The binder covered a mostly helical surface of a HAD-superfamily hydrolase from Halobacteria. Leucines and valines formed a hydrophobic patch there, next to a histidine and bordered by polar and acidic side chains.

Target sequence: MTTRSTQKTTNEPTIEPDGEQALLFDMDGVILEGYGTDPDVHTRALHDAVVDLGLEAPLESLSALETYEYTEAFQTTCEDLDLDPADFYALREEYSSKRATERIRDGARGLYTDVDALEELECTHSVGLVSNNYDPTVSFVVEYFGLEAFSFVRGRDLGVEGFRRRKPEPYYIETALEALGLDNGIYVGDRETDLLAAQNAGLVPVLIRRPHNEALEPSVDSYLEIDSIEELLELL

Starting minibinder, 77 residues: SSAALLENNPALAAAFRSMSEEELDDLSYIQMMFALEYYEGVVSAPPDDVSDEEIEKAKRMARILKVMLKELEEKRQ

In silico complex, binder last:
């Protein structure tokens, strides 16, 4: 069951002779197969950070450090262990990026087959990649798979500020637009936060359907829906 | 390494050395990972002051933890 009744979105892509429209894409679930980084990565990353620091954490303190979010409990626990909470938060994310990269190198995630369409889109438009995933991980993916169509590539910054600036905040999408010298275009994502981030940045939200989001019913009231990246070739 | 973990984290080692099988059910994911590392370390390189009974306990604890971790990780896929 799909909610394609929400396809009230504009189908008026503006094609300019000089390619003035930005085509920005999320990574996870759009380019790189799967919903995102395996949650086990983050727990294993915490283990690595504790081991490498030689941290003498009481058994009970380990649970408070396991949270993905920058919580008050995480901060208090870090302070009790004489750690700077923001620094340790960023360090843990560095270990998470390293483990995520290793899994990708080992074949845990590949590219969707329709990614091949990016090279043709790049002939007429500026194509960029903007992701809530860690910037080092995103950079690795682009280099490892040879994704040369992207003229702008950005994951989020490690640490508390990068976490706060993640989608649905428009910050990284706006960074891409500024770098490309453009002020309009589309943002292609696979989930609600992507559509909201596009809307917040003044771009046309585009939802791509993948097996993992068939049941998604976005609350955003204006967006374009596609089943593959190739459909953009007809719409633009 | 596992050996470096045991040497650098005496508070965790002490907690796991005294832990009962029933207490394993209360461990979080990160705690299970450290527990498994401790018990596998005991099995592979027993400290001089660990008895044969403690080595057998470590084998049982490691076996239980491997099952627990596998089940948890399968749920999160």
């Amino acid at each position: 069951m799909t909610t394609r009744s929400t396809q009230k979105t504009t189908n008026e892509p503006t094609i300019e002779p000089d390619g003035e429209q930005a085509l920005l894409f999320d990574m996870d679930g759009v380019i790189l197969e799967g919903y995102g980084t395996d949650p086990d990565v983050h727990t294993r990353a915490l283990h690595d950070a504790v081991v490498d620091l030689g941290l003498e954490a009481p058994l009970e303190s380990l649970s408070a450090l396991e949270t993905y979010e920058y919580t008050e409990a995480f901060q208090t626990t870090c302070e009790d262990l004489d750690l700077d909470p923001a620094d340790f938060y960023a360090l843990r994310e560095e270990y998470s990026s390293k483990r995520a990269t290793e899994r990708i190198r080992d074949g845990a995630r590949g590219l969707y087959t329709d990614v091949d369409a990016l090279e043709e889109l790049e002939c007429t438009h500026s194509v960029g990649l903007v992701s809530n995933n860690y910037d080092p991980t995103v950079s690795f993916v682009v280099e490892y798979f040879g994704l040369e169509a992207f003229s702008f590539v950005r994951g989020r910054d490690l640490g508390v500020e990068g976490f706060r600036r993640r989608k649905p905040e428009p910050y990284y999408i706006e960074t891409a637009l500024e770098a490309l010298g453009l002020d309009n275009g589309i943002y292609v994502g696979d989930r609600e936060t992507d559509l909201l981030a596009a809307q917040n940045a003044g771009l046309v939200p585009v939802l791509i359907r993948r097996p993992h989001n068939e049941a998604l019913e976005p609350s955003v009231d204006s967006y374009l829906e596609i089943d593959s990246i190739e459909e953009l070739l007809e719409l633009l | 390494s596992s050996a470096a973990l045991l040497e650098n984290n005496p508070a965790l080692a002490a907690a796991f050395r005294s832990m009962s099988e029933e207490e394993l059910d209360d461990l979080s994911y990160i705690q299970m990972m450290f527990a498994l590392e401790y018990y596998e370390g005991v099995v592979s390189a027993p400290p001089d002051d660990v008895s044969d009974e403690e080595i057998e306990k470590a084998k049982r604890m490691a076996r239980i933890l491997k099952v627990m971790l596998k089940e948890l990780e399968e749920k999160r896929q």

All structures and outcomes described here were computed, with binding judged from the predicted interface, and none was measured. Each trial mutated the template, meaning the best design so far, and was compared with it.

## Trial 1: Q31R

For mutant Q31R, predicted target binding was greatly diminished. Gln31, in the binder's helix 3, had rested against target Leu59 and hydrogen-bonded to its backbone and to target Ser63. With arginine, the binder could not be placed reliably. The longer, charged side chain probably could not reproduce that geometry, and the starting design remained the template.

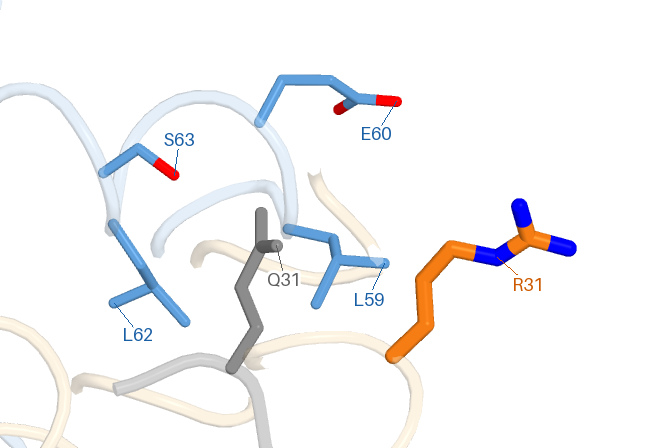
Q31R laid onto the earlier pose, with the old side chain gray, the new one orange, and target Leu59, Glu60, Leu62 and Ser63 blue. Only one of the repeated predictions is pictured each time, with dashes for its possible hydrogen bonds; the discussion ignores those that don't recur across predictions.

## Trial 2: Y29A

The takeaway for Y29A was that modelled binding improved. Binder Tyr29, in helix 3, had lain against target Asp40 and Thr43, with a hydrogen bond to Asp40. Alanine only grazed target Thr43 and Glu66. Losing contacts did not explain the gain, though the bulky ring may have hindered the seating of the helix. Y29A entered the template.

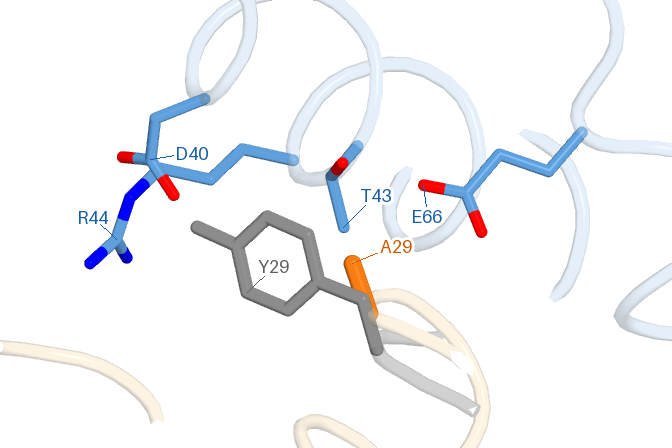
Y29A with target Asp40, Thr43, Arg44 and Glu66.

## Trial 3: I30V

Given I30V, binding was expected to be diminished. Binder Ile30, in helix 3, had nestled among target Thr43, Leu46, His47, Leu62 and Glu66. Valine kept the backbone hydrogen bond to Glu66 but no longer reached Thr43 or His47. Being a carbon smaller, it apparently underfilled the site, so isoleucine stayed.

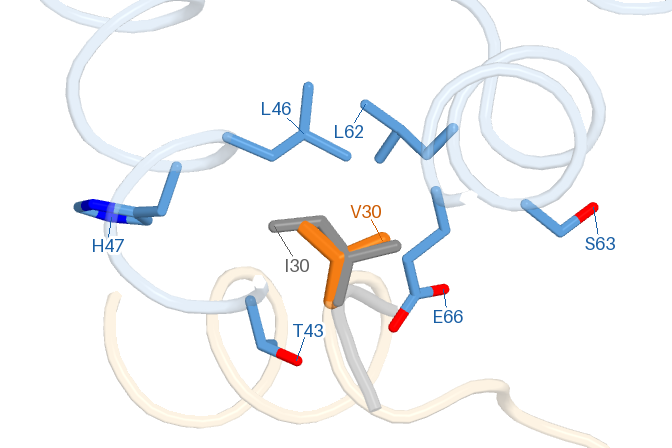
I30V with target Thr43, Leu46, His47, Leu62, Ser63 and Glu66.

## Trial 4: Q31R/E37A

The predicted affinity conferred by Q31R/E37A trailed far behind the template's. On the binder's helix 3, Gln31 had hydrogen-bonded to the backbone of target Leu59, and Glu37 to target His47. The double mutant had no dependable binding mode and was dropped. Q31R alone had already done similar damage, so the effect of alanine could not be read.

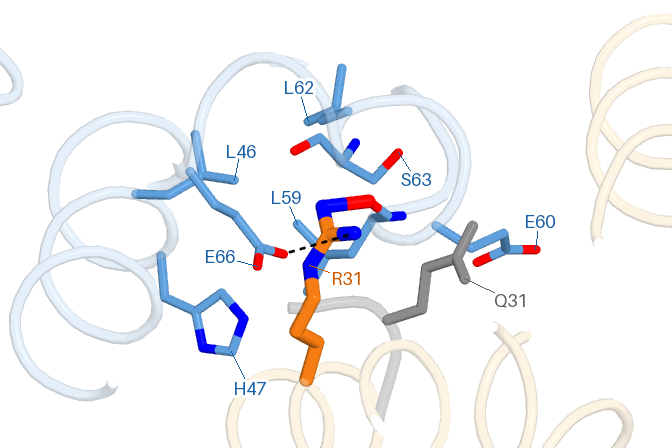
Q31R with target Leu46, His47, Leu59, Glu60, Leu62, Ser63 and Glu66.

## Trial 5: N8W/M33L

For mutant N8W/M33L, computed target binding was enhanced. Asn8, in the binder's N-terminal loop, had only brushed target Glu56, whereas tryptophan spread over target Val50, Val51, Gly54 and Leu55. In helix 3, binder Leu33 met target Thr43, Arg44 and His47, just as methionine had. Covering nonpolar surface with the indole ring was a plausible source of the gain, but neither mutation was tested alone. Both were carried forward.

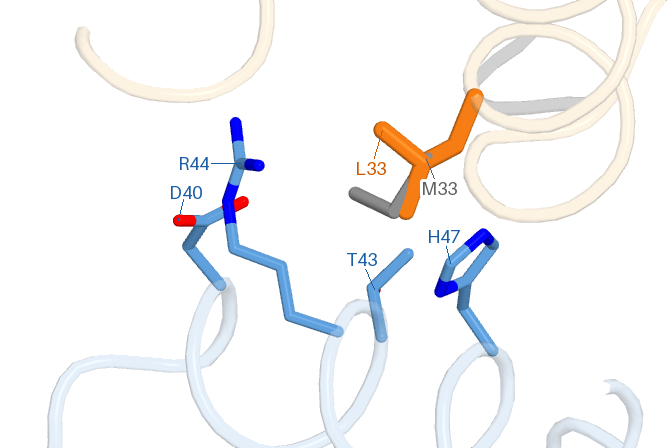
M33L with target Asp40, Thr43, Arg44 and His47.

## Trial 6: S28M

With S28M, the takeaway was a sharp deterioration in predicted binding. Binder Ser28, in the loop leading into helix 3, had hydrogen-bonded to target Ser63. Methionine left the binder's placement uncertain and was rejected. It lacked the hydroxyl and may have been too long for such a close approach.

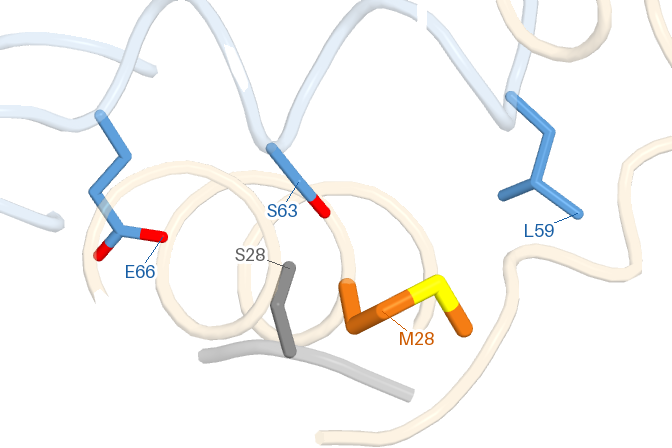
S28M laid onto the earlier pose, with target Leu59, Ser63 and Glu66.

## Trial 7: S2T

Given S2T, expected binding was essentially unaltered. Neither serine nor threonine at this spot near the binder's N-terminus made lasting contact with the target, so the added methyl presumably had nothing to engage. The template kept Ser2.

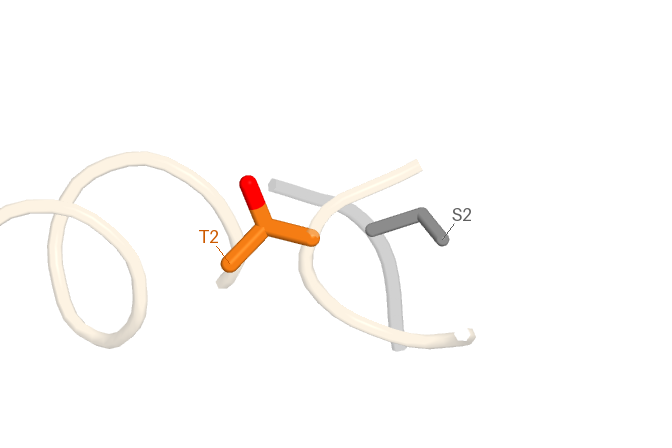
S2T, with no target residue near enough to be drawn.

## Trial 8: W8R/A29Y

The modelled affinity conferred by W8R/A29Y fell far short of the template's. Binder Arg8 hydrogen-bonded to the backbone of target Val51 and still touched Gly54, but gave up tryptophan's packing against Val50, Val51 and Leu55. Binder Tyr29 again reached target Asp40 as well as Thr43. Elsewhere, binder Asn9 gained a hydrogen bond to the backbone of target Leu55, and binder Arg76 lost its bond to target Thr43. Reduced hydrophobic cover and the returning tyrosine could both have contributed, and neither mutation was kept.

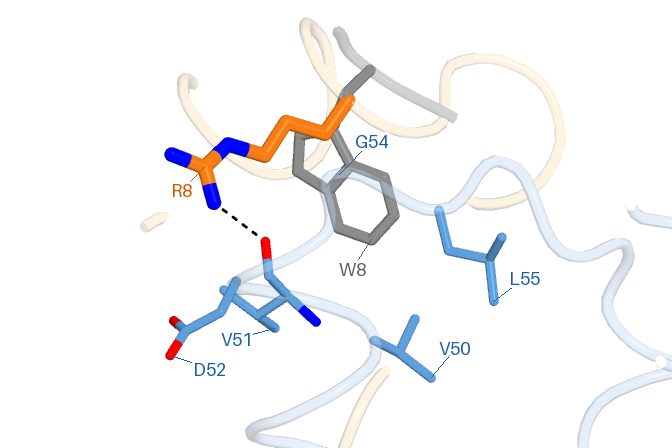
W8R with target Val50, Val51, Asp52, Gly54 and Leu55.

## Trial 9: L5V

For mutant L5V, predicted target binding was preserved. Binder position 5 shared a loop with Trp8, but neither leucine nor valine there engaged the target consistently. The template was left as it was.

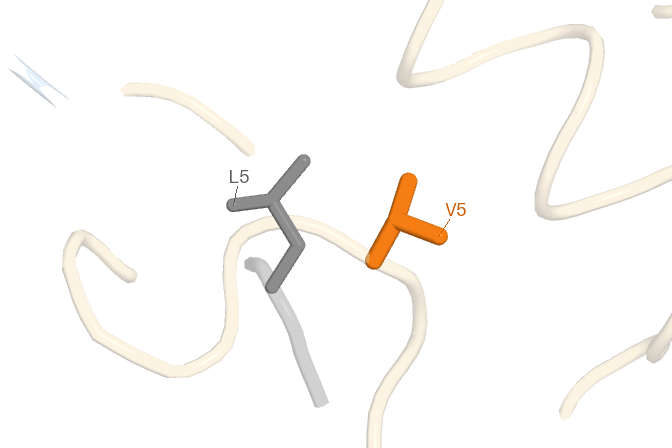
L5V, with the old binder laid onto the new pose and no target residue close enough to show.

## Trial 10: L12F/A29E

The takeaway for L12F/A29E was that computed binding deteriorated greatly. Phe12, in the binder's helix 1, contacted target Leu59 and Leu62 as leucine had. Binder Glu29 still touched target Thr43 but brought a negative charge close to Asp40. Binder Asn9 lost its hold on target Glu56 and Ala57, and binder Gln31 left target Leu62, although binder Ser28 gained a hydrogen bond to target Glu66. Charge repulsion, displacement by the larger ring, or both may have been responsible. The pair was discarded.

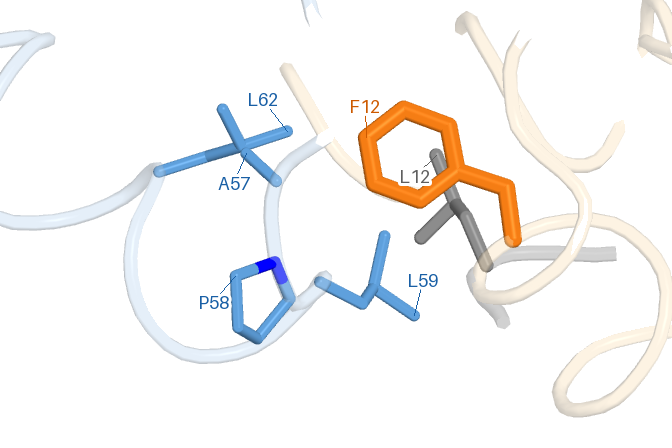
L12F with target Ala57, Pro58, Leu59 and Leu62.

## Trial 11: F34Y

Given F34Y, binding was expected to be much weaker. Binder Phe34, in helix 3, had sat against target His47, Val50, Val51 and Leu62. Tyrosine added a hydrogen bond to His47 but lost the valines. Binder Trp8 also parted from target Gly54, binder Leu33 parted from target His47, and binder Ser28 switched its hydrogen bond from target Ser63 to Glu66. Accommodating a hydroxyl seemed to pull the ring off the hydrophobic patch and disturb its neighbours. Phenylalanine was retained.

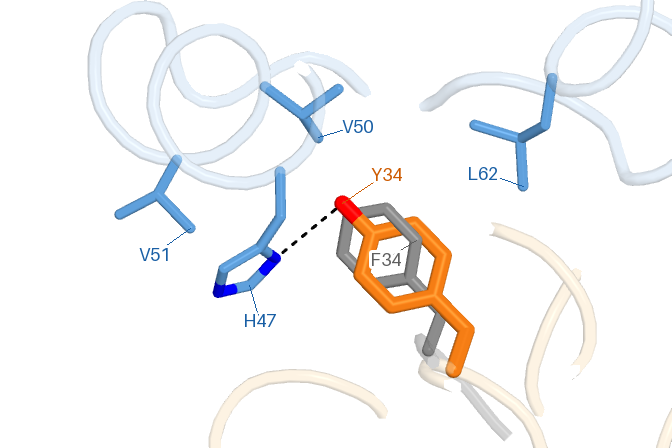
F34Y with target His47, Val50, Val51 and Leu62.

## Trial 12: A29Y/L33S

The affinity predicted for A29Y/L33S lay far below the template's. Binder Tyr29 added contact with target Asp40, while binder Ser33 only skimmed target His47, where leucine had covered Thr43, Arg44 and His47. Serine probably left a gap along helix 3, but tyrosine had already compared poorly with alanine, so the loss could not be apportioned. Neither was adopted.

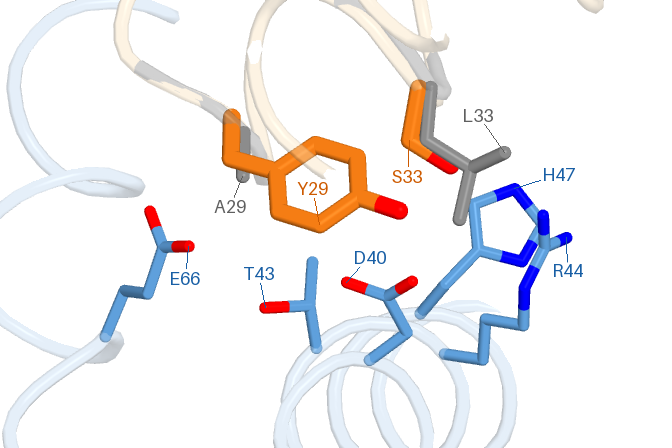
A29Y/L33S with target Asp40, Thr43, Arg44, His47 and Glu66.

## Trial 13: Q77G

For mutant Q77G, modelled target binding was about the same. The binder's C-terminal Gln77 had made only glancing contact with target Asp38, and glycine made none that persisted. Little seemed to depend on this side chain, and the template kept glutamine.

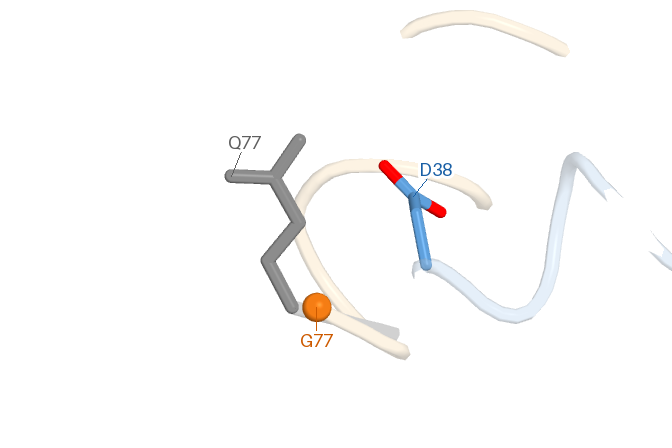
Q77G with target Asp38.

## Trial 14: Q31M

With Q31M, predicted binding deteriorated severely. Binder Gln31 had combined packing against target Leu59 and Leu62 with hydrogen bonds to the Leu59 backbone and Ser63. Methionine gave no trustworthy arrangement of the complex and was set aside. Since it offered similar size without the amide, this result and Q31R together suggested a need for well-positioned hydrogen bonds.

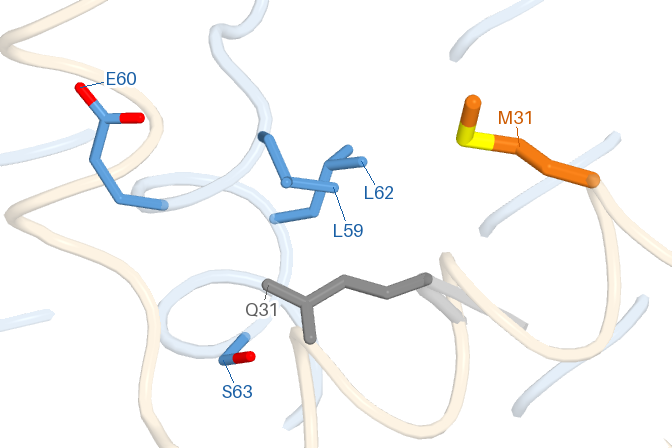
Q31M laid onto the earlier pose, with target Leu59, Glu60, Leu62 and Ser63.

## Trial 15: E37N

Given E37N, binding was expected to be about unchanged. Asparagine at binder position 37 hydrogen-bonded to target His47 as glutamate had, suggesting that this contact did not require a negative charge. The mutation was not carried forward.

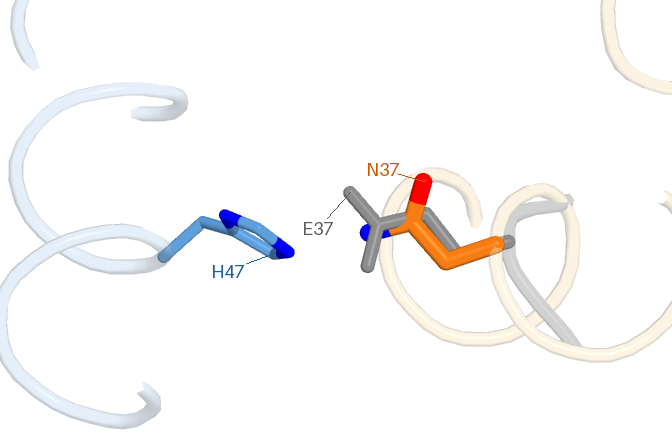
E37N with target His47.

## Trial 16: F34D

The computed affinity conferred by F34D trailed the template's by a wide margin. Without binder Phe34 against target His47, Val50, Val51 and Leu62, the complex could not be modelled with confidence. A small carboxylate would leave that largely nonpolar surface unfilled and be costly to strip of water. The template was unchanged.

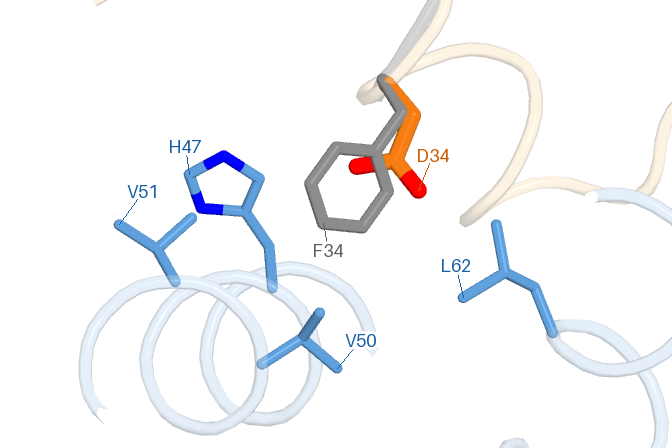
F34D laid onto the earlier pose, with target His47, Val50, Val51 and Leu62.

## Trial 17: I30H

For mutant I30H, predicted target binding was strongly diminished. Binder Ile30 had filled the site lined by target Leu46 and Leu62, and with histidine no reliable docking emerged. The flat, polar ring probably matched neither the shape nor the chemistry of that site, and it was not kept.

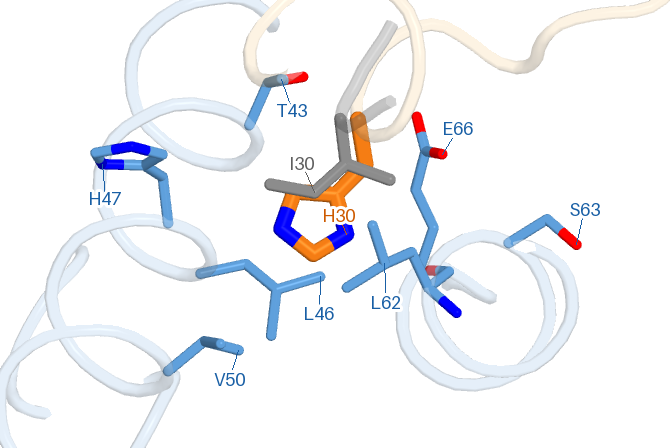
I30H with target Thr43, Leu46, His47, Val50, Leu62, Ser63 and Glu66.

## Trial 18: E37D

The takeaway for E37D was that modelled binding improved. Binder Asp37 kept the hydrogen bond to target His47 and also settled against that residue. Asparagine, of similar length, had brought no gain, so the benefit may have needed short reach and a carboxylate together. E37D joined the template.

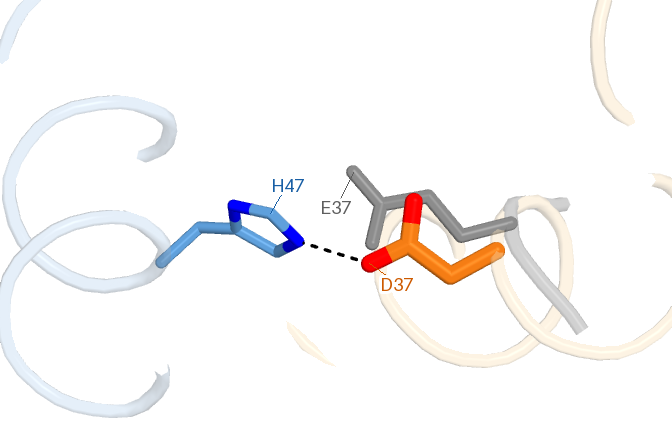
E37D with target His47.

## The resulting design

The best design overall carried N8W/Y29A/M33L/E37D. Its predicted binding was far better than that of the starting design, and its interface was modelled with confidence.

Final sequence: SSAALLEWNPALAAAFRSMSEEELDDLSAIQMLFALDYYEGVVSAPPDDVSDEEIEKAKRMARILKVMLKELEEKRQ

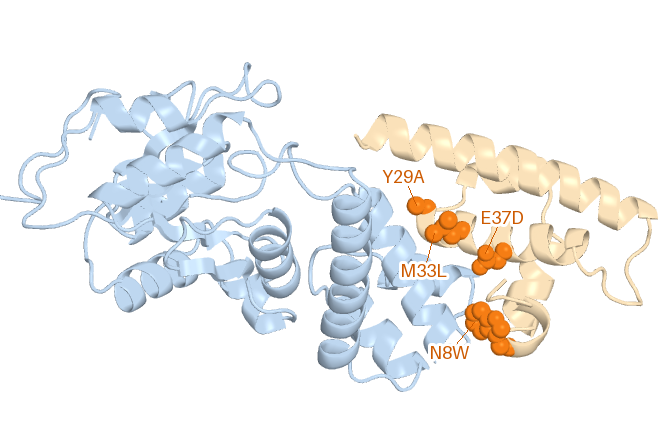
The final complex, with the target pale blue, the binder pale orange and the N8W/Y29A/M33L/E37D side chains as orange spheres.

## What this target wanted from a binder

The predictions favored an interface built around the binder's helix 3. Ile30 filled the space by target Leu46 and Leu62, Phe34 covered target Val50 and Val51, and Gln31 supplied an amide for the target's Leu59 backbone and Ser63. Around that core, they favored a small hydroxyl at binder position 28, alanine at 29, a nonpolar side chain such as leucine at 33, and aspartate at 37 against target His47.

Beyond that helix, the preferred design laid Trp8 over target Val50, Val51, Gly54 and Leu55, and Leu12 and Phe16 against target Leu59. Binder Asn9 and Arg76 added hydrogen bonds, though neither was varied. The changes tried at binder positions 2, 5 and 77 mattered little.

The predictions argued against polar groups at binder positions 30 and 34, even a single added hydroxyl on the phenyl ring, and against shortening Ile30, replacing Gln31 or putting a long nonpolar chain at 28. Tyrosine at 29 was also disfavored. Arginine at 8, phenylalanine at 12, glutamate at 29 and serine at 33 were less certain liabilities, since each appeared only alongside another mutation.